# Nanobody variants against 3-hydroxybutyryl-CoA dehydratase

The target is 3-hydroxybutyryl-CoA dehydratase from Eubacteriales.

Target sequence: MSLKGIVLKKMEDIKVGDVAYFSKTVTEADIMMFAQLSGDYAPQHVSAEFGKTMMYKSRIAHGMLTAGLICPVLNRLCGDGSVTYSQEIKFKSAVLLNDTVTVRGEVVELIPEENKVKIDVVCRKQGTGPEDRPLILAAFVQKLEITSLDV

Starting nanobody, numbered sequentially along the chain: EVQLVESGGGLVQPGGSLRLSCAASGFKVTLTYMSWVRQAPGKGLEWIGRISGSGSTKYNPSLKSLVTISRDNSKNTLYLQMNSLRAEDTATYYCAKAIKHDIDYGYHFYFDYWGQGTTVTVSS

Predicted starting complex, target first:
């Protein structure tokens, strides 16, 4: 509360059915930066010539890079003081170079006695909807570690 | 120990109205999705509708004009208001704690706790 730009939430600020979105185009720069940070230089991610030989005729984003795009949604739903307690992530389809990934998260259950929030997450590619195969299905449990500032 | 206890069922004439209650204990009804479901004699389960923690409702399109779901948070109780009842609305009515799950093509709710149900008979 006393630090500008930080949004903290208490359990009472969060309701089952709350929804948030985040969207980002995954660029070559993003993939190469993630490769450098992670050490994952596998050719399906970083070699243009290898990408041409693939079914997709393109390089693909690292699964973990794409999963990282979920985090802004978690922060918006649970506030900046929340941390991931547990997660289950299923990778359903590849994310190609220059795909736009849209993340939707929804609060599906609250566990106030443990300061925990359960969030269901779907990531989708541009031009797709519920009748199409998603990029990611995920379930997160967030714990509200910091709900207020004491200054 | 989650418990759901439905009440308010009974005999009602065609065209009549009835309000069912679902008293919940062991959890607060605002912390999860809650649903009403019914089962007519010899038939499968039919979803009626659900209510979110914020109070937003969604209904089975075939029943939307006949039913209203509401909640009293201070009593931890769900209600199902039914109007213009017909003989085909004869069923056992259940409330359920519901968990939303996204799946490959859309989403699915599954019910982890149910009541024993209350029976509504619509008959002359």
């Amino acid at each position: 509360m006393s630090l500008k730009g930080i949004v903290l939430k208490k359990m009472e600020d969060i309701k089952v059915g709350d929804v948030a979105y985040f969207s980002k185009t995954v660029t070559e720069a993003d993939i190469m930066m993630f490769a450098q940070l992670s050490g994952d230089y596998a050719p399906q991610h970083v070699s243009a010539e290898f990408g041409k030989t693939m079914m997709y005729k393109s390089r693909i984003a690292h699964g973990m890079l794409t999963a990282g795009l979920i985090c802004p949604v978690l922060n918006r739903l649970c506030g900046d003081g929340s941390v991931t307690y547990s997660q289950e992530i299923k990778f359903k389809s590849a994310v190609l170079l220059n795909d736009t990934v849209t993340v939707r998260g929804e609060v599906v259950e609250l566990i106030p006695e443990e300061n925990k929030v359960k969030i269901d997450v779907v990531c989708r590619k541009q031009g797709t909807g519920p009748e199409d195969r998603p990029l990611i299905l995920a379930a997160f449990v967030q714990k509200l570690e910091i709900t207020s500032l004491d200054v | 120990e989650v418990q759901l206890v439905e009440s308010g069922g009974g005999l009602v004439q065609p065209g009549g109205s009835l309000r069912l209650s679902c008293a919940a204990s062991g959890f607060k009804v605002t912390l999860t999705y809650m649903s009403w479901v019914r089962q007519a004699p010899g038939k499968g389960l039919e979803w009626i509708g659900r209510i979110s923690g914020s109070g937003s409702t969604k209904y089975n399109p075939s029943l939307k004009s006949l039913v209203t779901i509401s909640r009293d948070n201070s009593k931890n109780t769900l209600y199902l208001q039914m109007n213009s009842l017909r003989a085909e609305d004869t069923a056992t009515y259940y409330c359920a704690k519901a968990i939303k799950h996204d799946i490959d093509y859309g989403y699915h709710f599954y019910f982890d706790y149910w009541g024993q149900g209350t029976t509504v008979t619509v008959s002359s």

All structures and binding effects here are computed predictions, not measurements.

## CDR3 and CDR2 at the target surface

Problem: How does predicted affinity change with p.Asp102Arg in the binder's CDR3?

Solution: Predicted affinity falls. Asp102 rests against the target's Asp120 and Val122, with a backbone hydrogen bond to Asp120 despite their like charges. Arginine offers the opposite charge, yet the variant has no reliable pose. Its long side chain may not fit here. The starting nanobody remains the best design so far.

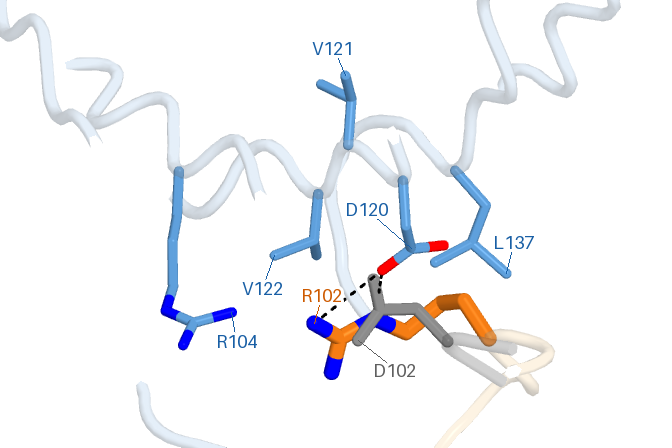
The p.Asp102Arg swap, with the old side chain gray, the new one orange, and target residues including Asp120 and Val122 blue. The close-ups each come from a single predicted structure, whose polar contacts are dashed; only those that persist from model to model count as bonds in the text.

Problem: Is p.Gly53Asp, in CDR2, predicted to make a better binder?

Solution: No, a worse one is predicted. Gly53 makes a backbone-to-backbone hydrogen bond with the target's Val16, and with aspartate the binder's placement becomes uncertain. Glycine has no side chain, which may be what lets the two backbones approach so closely. Gly53 stays.

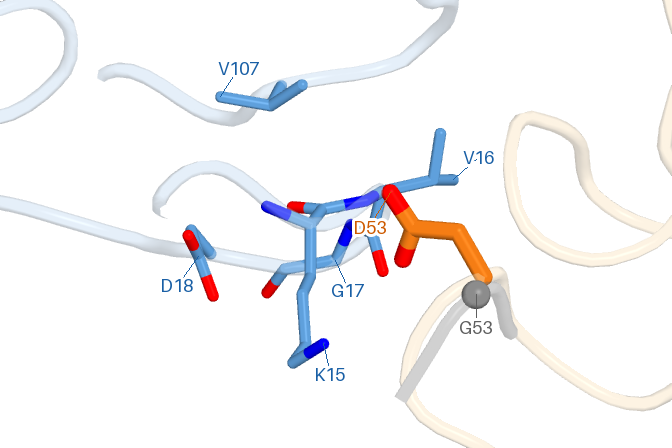
The p.Gly53Asp variant laid onto the earlier pose, beside target Lys15, Val16 and Asp18.

Problem: Would p.Lys100Phe, in CDR3, help or hurt the modelled interaction?

Solution: Neither, really: the prediction is about the same. Lys100 forms a salt bridge with the target's Glu106 and lies against Val108, though near the like-charged Arg104. Phenylalanine instead meets the target's Gly129 and Pro130 in a different pose, so the tie does not show that a ring can do the lysine's job. Lys100 stays.

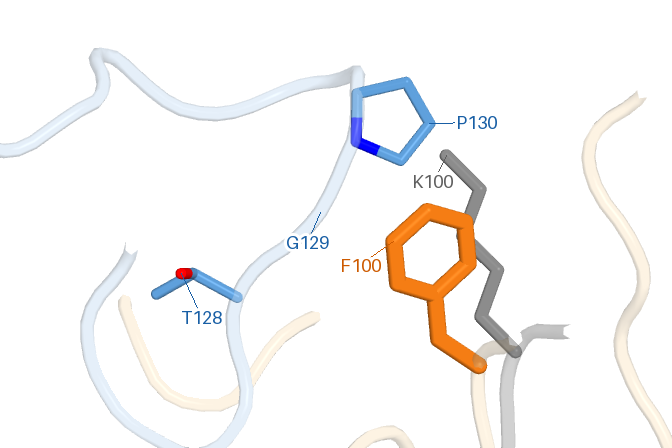
The p.Lys100Phe swap, with the old binder laid onto the new pose, near target Thr128, Gly129 and Pro130.

Problem: How does p.Asp104Ser, in CDR3, affect the computed favourability of binding?

Solution: Computed favourability goes down. The binder's Asp104 forms a salt bridge with the target's Lys92, whereas the serine variant cannot be placed with confidence. Serine is polar but neutral, so the missing charge may explain the drop. The swap is set aside.

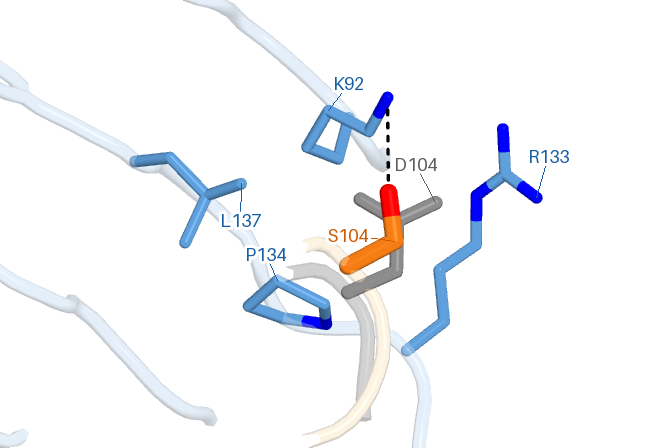
The p.Asp104Ser swap with target Lys92, Arg133, Pro134 and Leu137.

Problem: Is predicted binding lower or higher after p.Ser54Glu in CDR2?

Solution: Predicted binding is lower. Ser54 only grazes the target's Lys15 and Val16. Glutamate could in principle pair with that lysine, but no dependable pose emerges, and the contacts leave the loss unexplained. Ser54 stays.

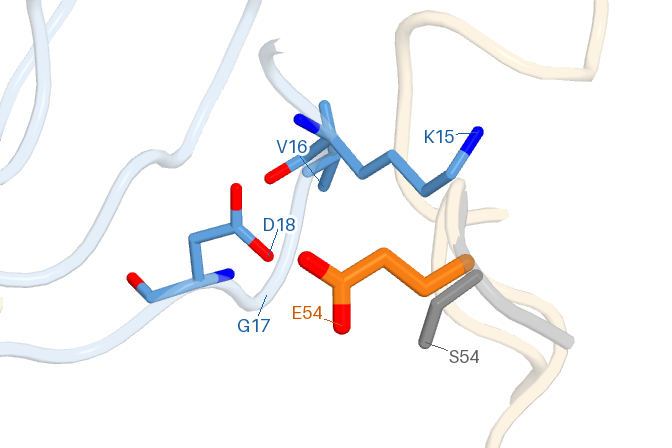
The p.Ser54Glu variant laid onto the earlier pose, beside target Lys15 through Asp18.

Problem: What change in predicted affinity results from p.Gly53Tyr?

Solution: Predicted affinity falls. Glycine's backbone bond to the target's Val16 again gives way to an uncertain pose. Both an acid and an aromatic ring do worse here, which suggests a need for glycine's small size or backbone freedom. Glycine is retained.

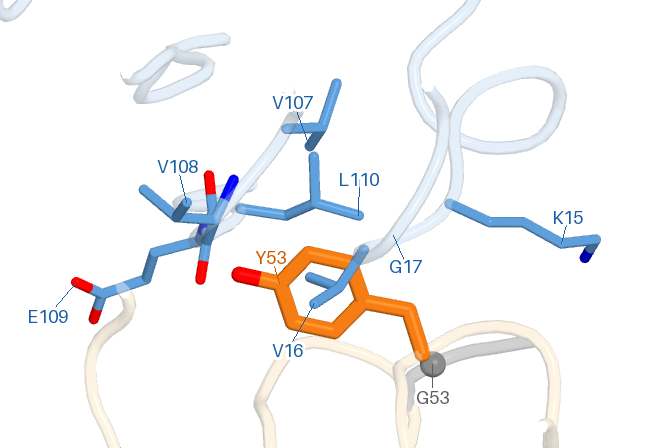
The p.Gly53Tyr variant laid onto the earlier pose, near target Val16 and Val107 through Leu110.

Problem: Is p.Asp104Gly expected to make a better binder?

Solution: No, a worse one is expected. Glycine cannot reproduce the salt bridge to the target's Lys92, and the variant finds no convincing placement. Serine and glycine both remove the charge, supporting the idea that it matters in the starting nanobody, still the best design so far.

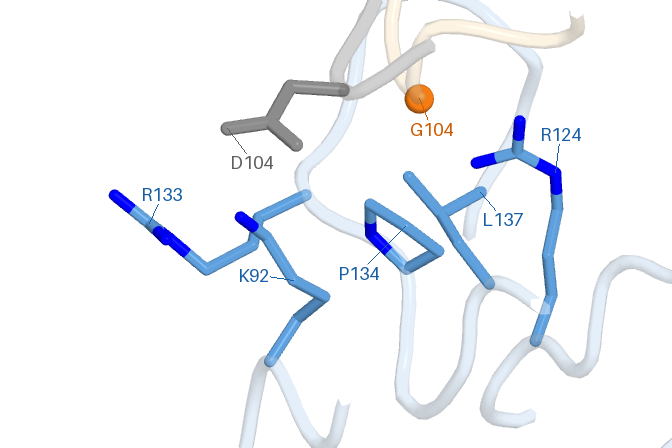
The p.Asp104Gly swap with target Lys92, Arg124 and Arg133.

## CDR1 and CDR3 near the target's Glu109, Leu110 and Pro130

Problem: Would p.Leu31Tyr, in CDR1, help or hurt the modelled interaction?

Solution: It is predicted to help. Leucine and tyrosine both make a backbone-to-backbone hydrogen bond with the target's Leu110 and nestle against Leu110 and Pro112. Aromatic rings often sit well against proline, so tyrosine may cover this patch better. The binder's Thr32 and Ile99 also gain contact with the target's Glu109, although the binder's Asp112 comes near that same negative charge. The Tyr31 variant becomes the best design so far.

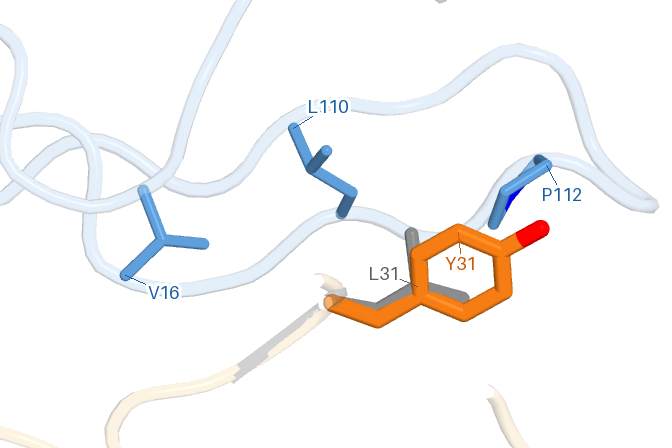
The p.Leu31Tyr swap with target Val16, Leu110 and Pro112.

Problem: How does p.Ile99Asn, in CDR3, affect the computed favourability of binding?

Solution: Computed favourability goes down. In the Tyr31 design, Ile99 leans on the target's Glu109, while the asparagine variant has no trustworthy pose. A polar amide may be a poor substitute for isoleucine's nonpolar bulk, either against the target or in supporting CDR3. Ile99 stays.

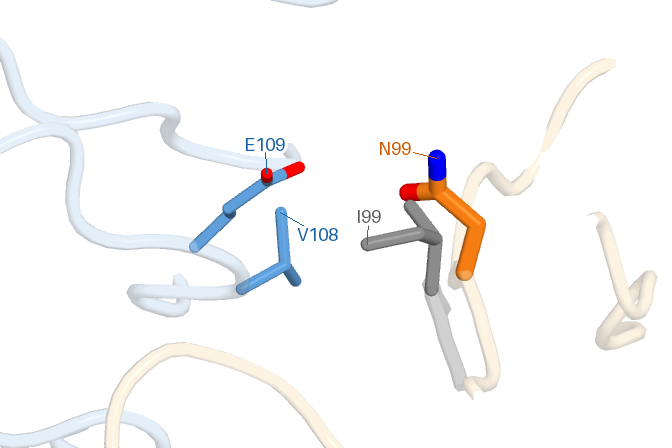
The p.Ile99Asn swap with target Val108 and Glu109.

Problem: Is predicted binding lower or higher after p.Gly106Ala in CDR3?

Solution: Predicted binding is far lower. The binder's Gly106 only brushes the target's Pro130, yet one added methyl group leaves the pose unresolved. So faint a contact does not explain so large a loss. Perhaps the loop needs a bend that glycine adopts more easily. The swap is dropped.

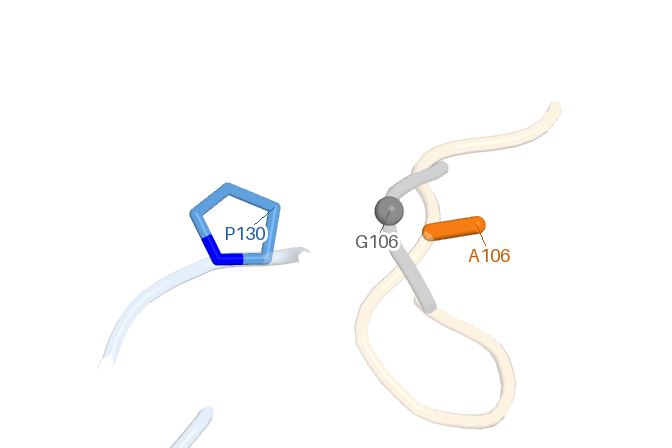
The p.Gly106Ala variant laid onto the earlier pose, beside target Pro130.

Problem: How does predicted affinity change with p.Thr32Lys in CDR1?

Solution: Predicted affinity falls sharply. Thr32 sits against the target's Glu109, but lysine yields no reliable pose, despite its complementary charge. A short, branched side chain may suit this spot better than a long one. Thr32 stays.

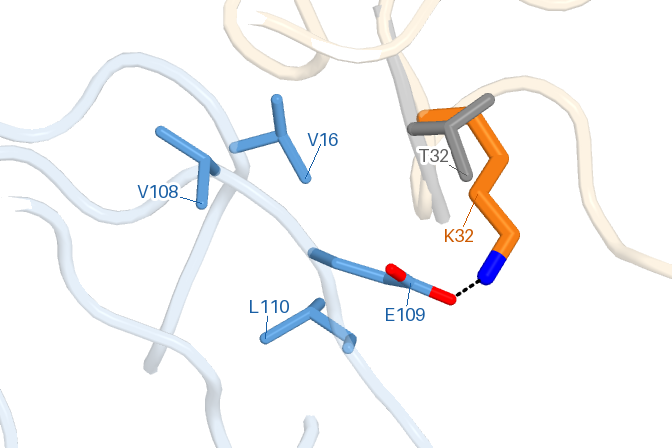
The p.Thr32Lys swap with target Val16, Val108, Glu109 and Leu110.

## CDR2 beside the target's Lys15

Problem: Is p.Ser54Phe predicted to make a better binder?

Solution: No, a worse one is predicted. Where serine skims the target's Lys15 and Val16, phenylalanine presses against Lys15 and Gly17. Elsewhere, the binder's Gly106 gains a backbone-to-backbone hydrogen bond with the target's Pro130, while its Ile99 loses contact with the target's Glu109. Accommodating the ring may cost more than the new contacts return. The swap is not kept.

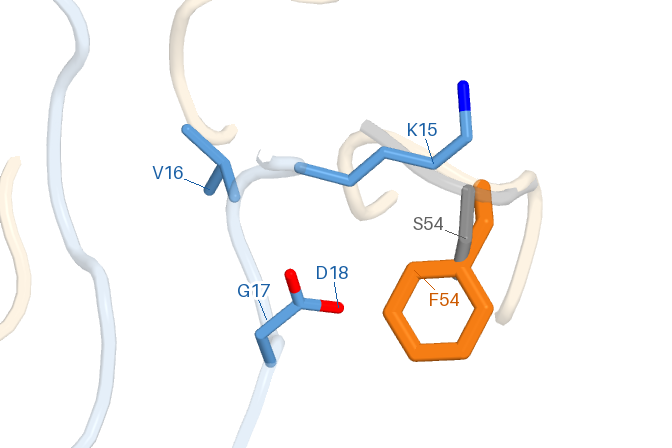
The p.Ser54Phe swap with target Lys15, Val16, Gly17 and Asp18.

Problem: Would p.Ser54Asn help or hurt the modelled interaction?

Solution: It is predicted to hurt a great deal. Serine's light touch on the target's Lys15 and Val16 gives way to an uncertain placement. Glutamate, phenylalanine and asparagine are all larger than serine and all do worse, suggesting that smallness matters, though the contacts do not explain the size of this drop. Ser54 stays.

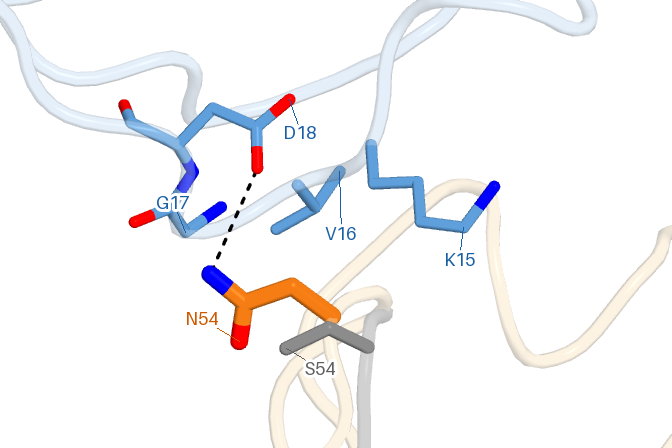
The p.Ser54Asn swap with target Lys15 through Asp18.

## CDR3 and CDR1 along the target's strands

Problem: How does p.Asp102Ser, in CDR3, affect the computed favourability of binding?

Solution: Computed favourability goes up. Serine keeps the backbone hydrogen bond to the target's Asp120 and adds another hydrogen bond to it, while giving up aspartate's packing against Asp120 and Val122. The like-charge pairing disappears, as does the one between the binder's Asp112 and the target's Glu109. Given the arginine trial, the likely preference is for a small, neutral hydrogen-bond donor. Ser102 joins Tyr31 in the best design so far.

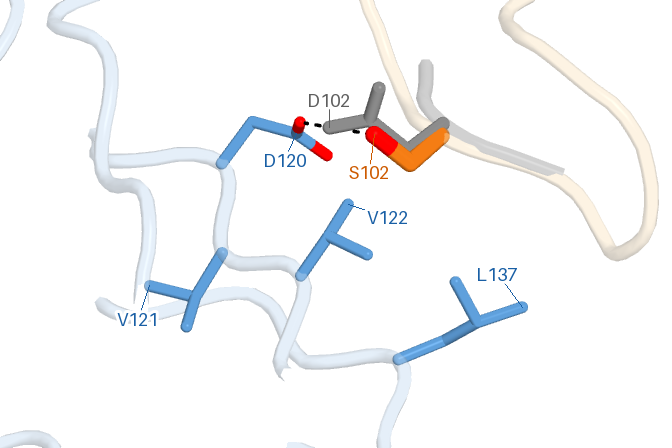
The p.Asp102Ser swap with target Asp120, Val121, Val122 and Leu137.

Problem: Is predicted binding lower or higher after p.Thr32Tyr in CDR1?

Solution: Predicted binding is lower. In the current design, Thr32 has only glancing contact with the target's Val16 and Val108. Tyrosine reaches the target's Glu109, but that glutamate loses its salt bridge with the binder's Lys97 and its contact with Ile99. As with lysine here, a large side chain may crowd its neighbours. Threonine is retained.

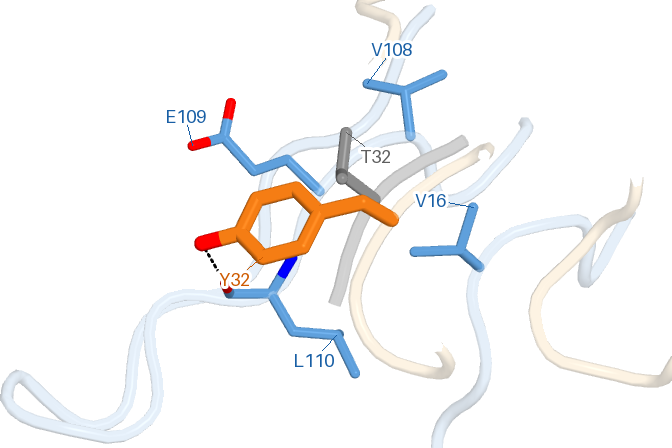
The p.Thr32Tyr swap with target Val16, Val108, Glu109 and Leu110.

Problem: What change in predicted affinity results from p.His101Asn in CDR3?

Solution: Predicted affinity rises. Histidine hardly meets the target's Asp120, and asparagine only skims Asp120 and Ala139, so the direct contacts explain little. Elsewhere, the binder's Tyr33 gains packing against the target's Val108, and its Ile103 against the target's Glu88 and Lys90. Meanwhile, the binder's Lys97 and Ile99 lose their contacts with the target's Glu109, and its Asp104 loses the salt bridge to Lys92. The smaller residue may let CDR3 settle where the added packing outweighs those losses. Asn101 is carried forward.

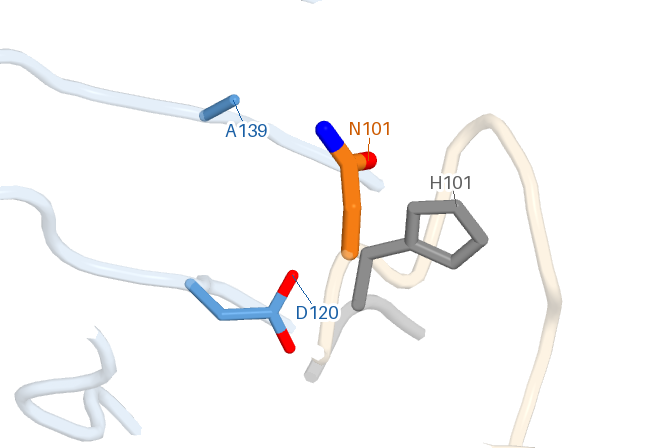
The p.His101Asn swap with target Asp120 and Ala139.

## The whole interface

The best design overall carries p.Leu31Tyr + p.His101Asn + p.Asp102Ser. Its predicted binding is far better than that of the starting nanobody, and its interface is modelled with confidence.

Final sequence: EVQLVESGGGLVQPGGSLRLSCAASGFKVTYTYMSWVRQAPGKGLEWIGRISGSGSTKYNPSLKSLVTISRDNSKNTLYLQMNSLRAEDTATYYCAKAIKNSIDYGYHFYFDYWGQGTTVTVSS

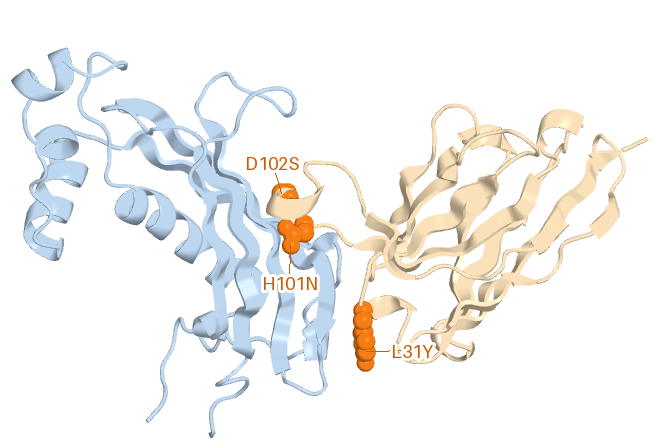
The whole final complex, with the target pale blue, the binder pale orange, and side chains that differ from the start as orange spheres.

The predictions favour a binder that combines backbone hydrogen bonds with packing across the target's strands and neighbouring loops. In CDR1, they prefer aromatic tyrosine to leucine at position 31, against the target's Leu110 and Pro112. The binder's Tyr33, never varied, covers the target's Val16, Gly17, Glu106 and Val108 and hydrogen bonds to Glu106. Between the two tyrosines, compact Thr32 suits the target's Glu109. In CDR2, small residues are favoured: Gly53 for the backbone bond to the target's Val16, and Ser54 against its Lys15.

In CDR3, the predictions favour small, neutral Ser102 as a partner for the target's Asp120, preceded by asparagine rather than histidine. Lys100 supplies a salt bridge to the target's Glu106, although phenylalanine ties with it in another pose. Ile103, also never varied, lays a nonpolar side chain against the target's Glu88, Lys90, Leu137 and Ala138. The binder's Ile99, Asp104 and Gly106 outperform the replacements tried, even though they are not among the main final contacts.

The predictions argue against enlarging binder positions 32, 53, 54 and 106, and against either aspartate or arginine at 102. They also discourage choosing a long charged residue simply because an opposite charge lies nearby on the target: Arg102, Glu54 and Lys32 each lower predicted binding.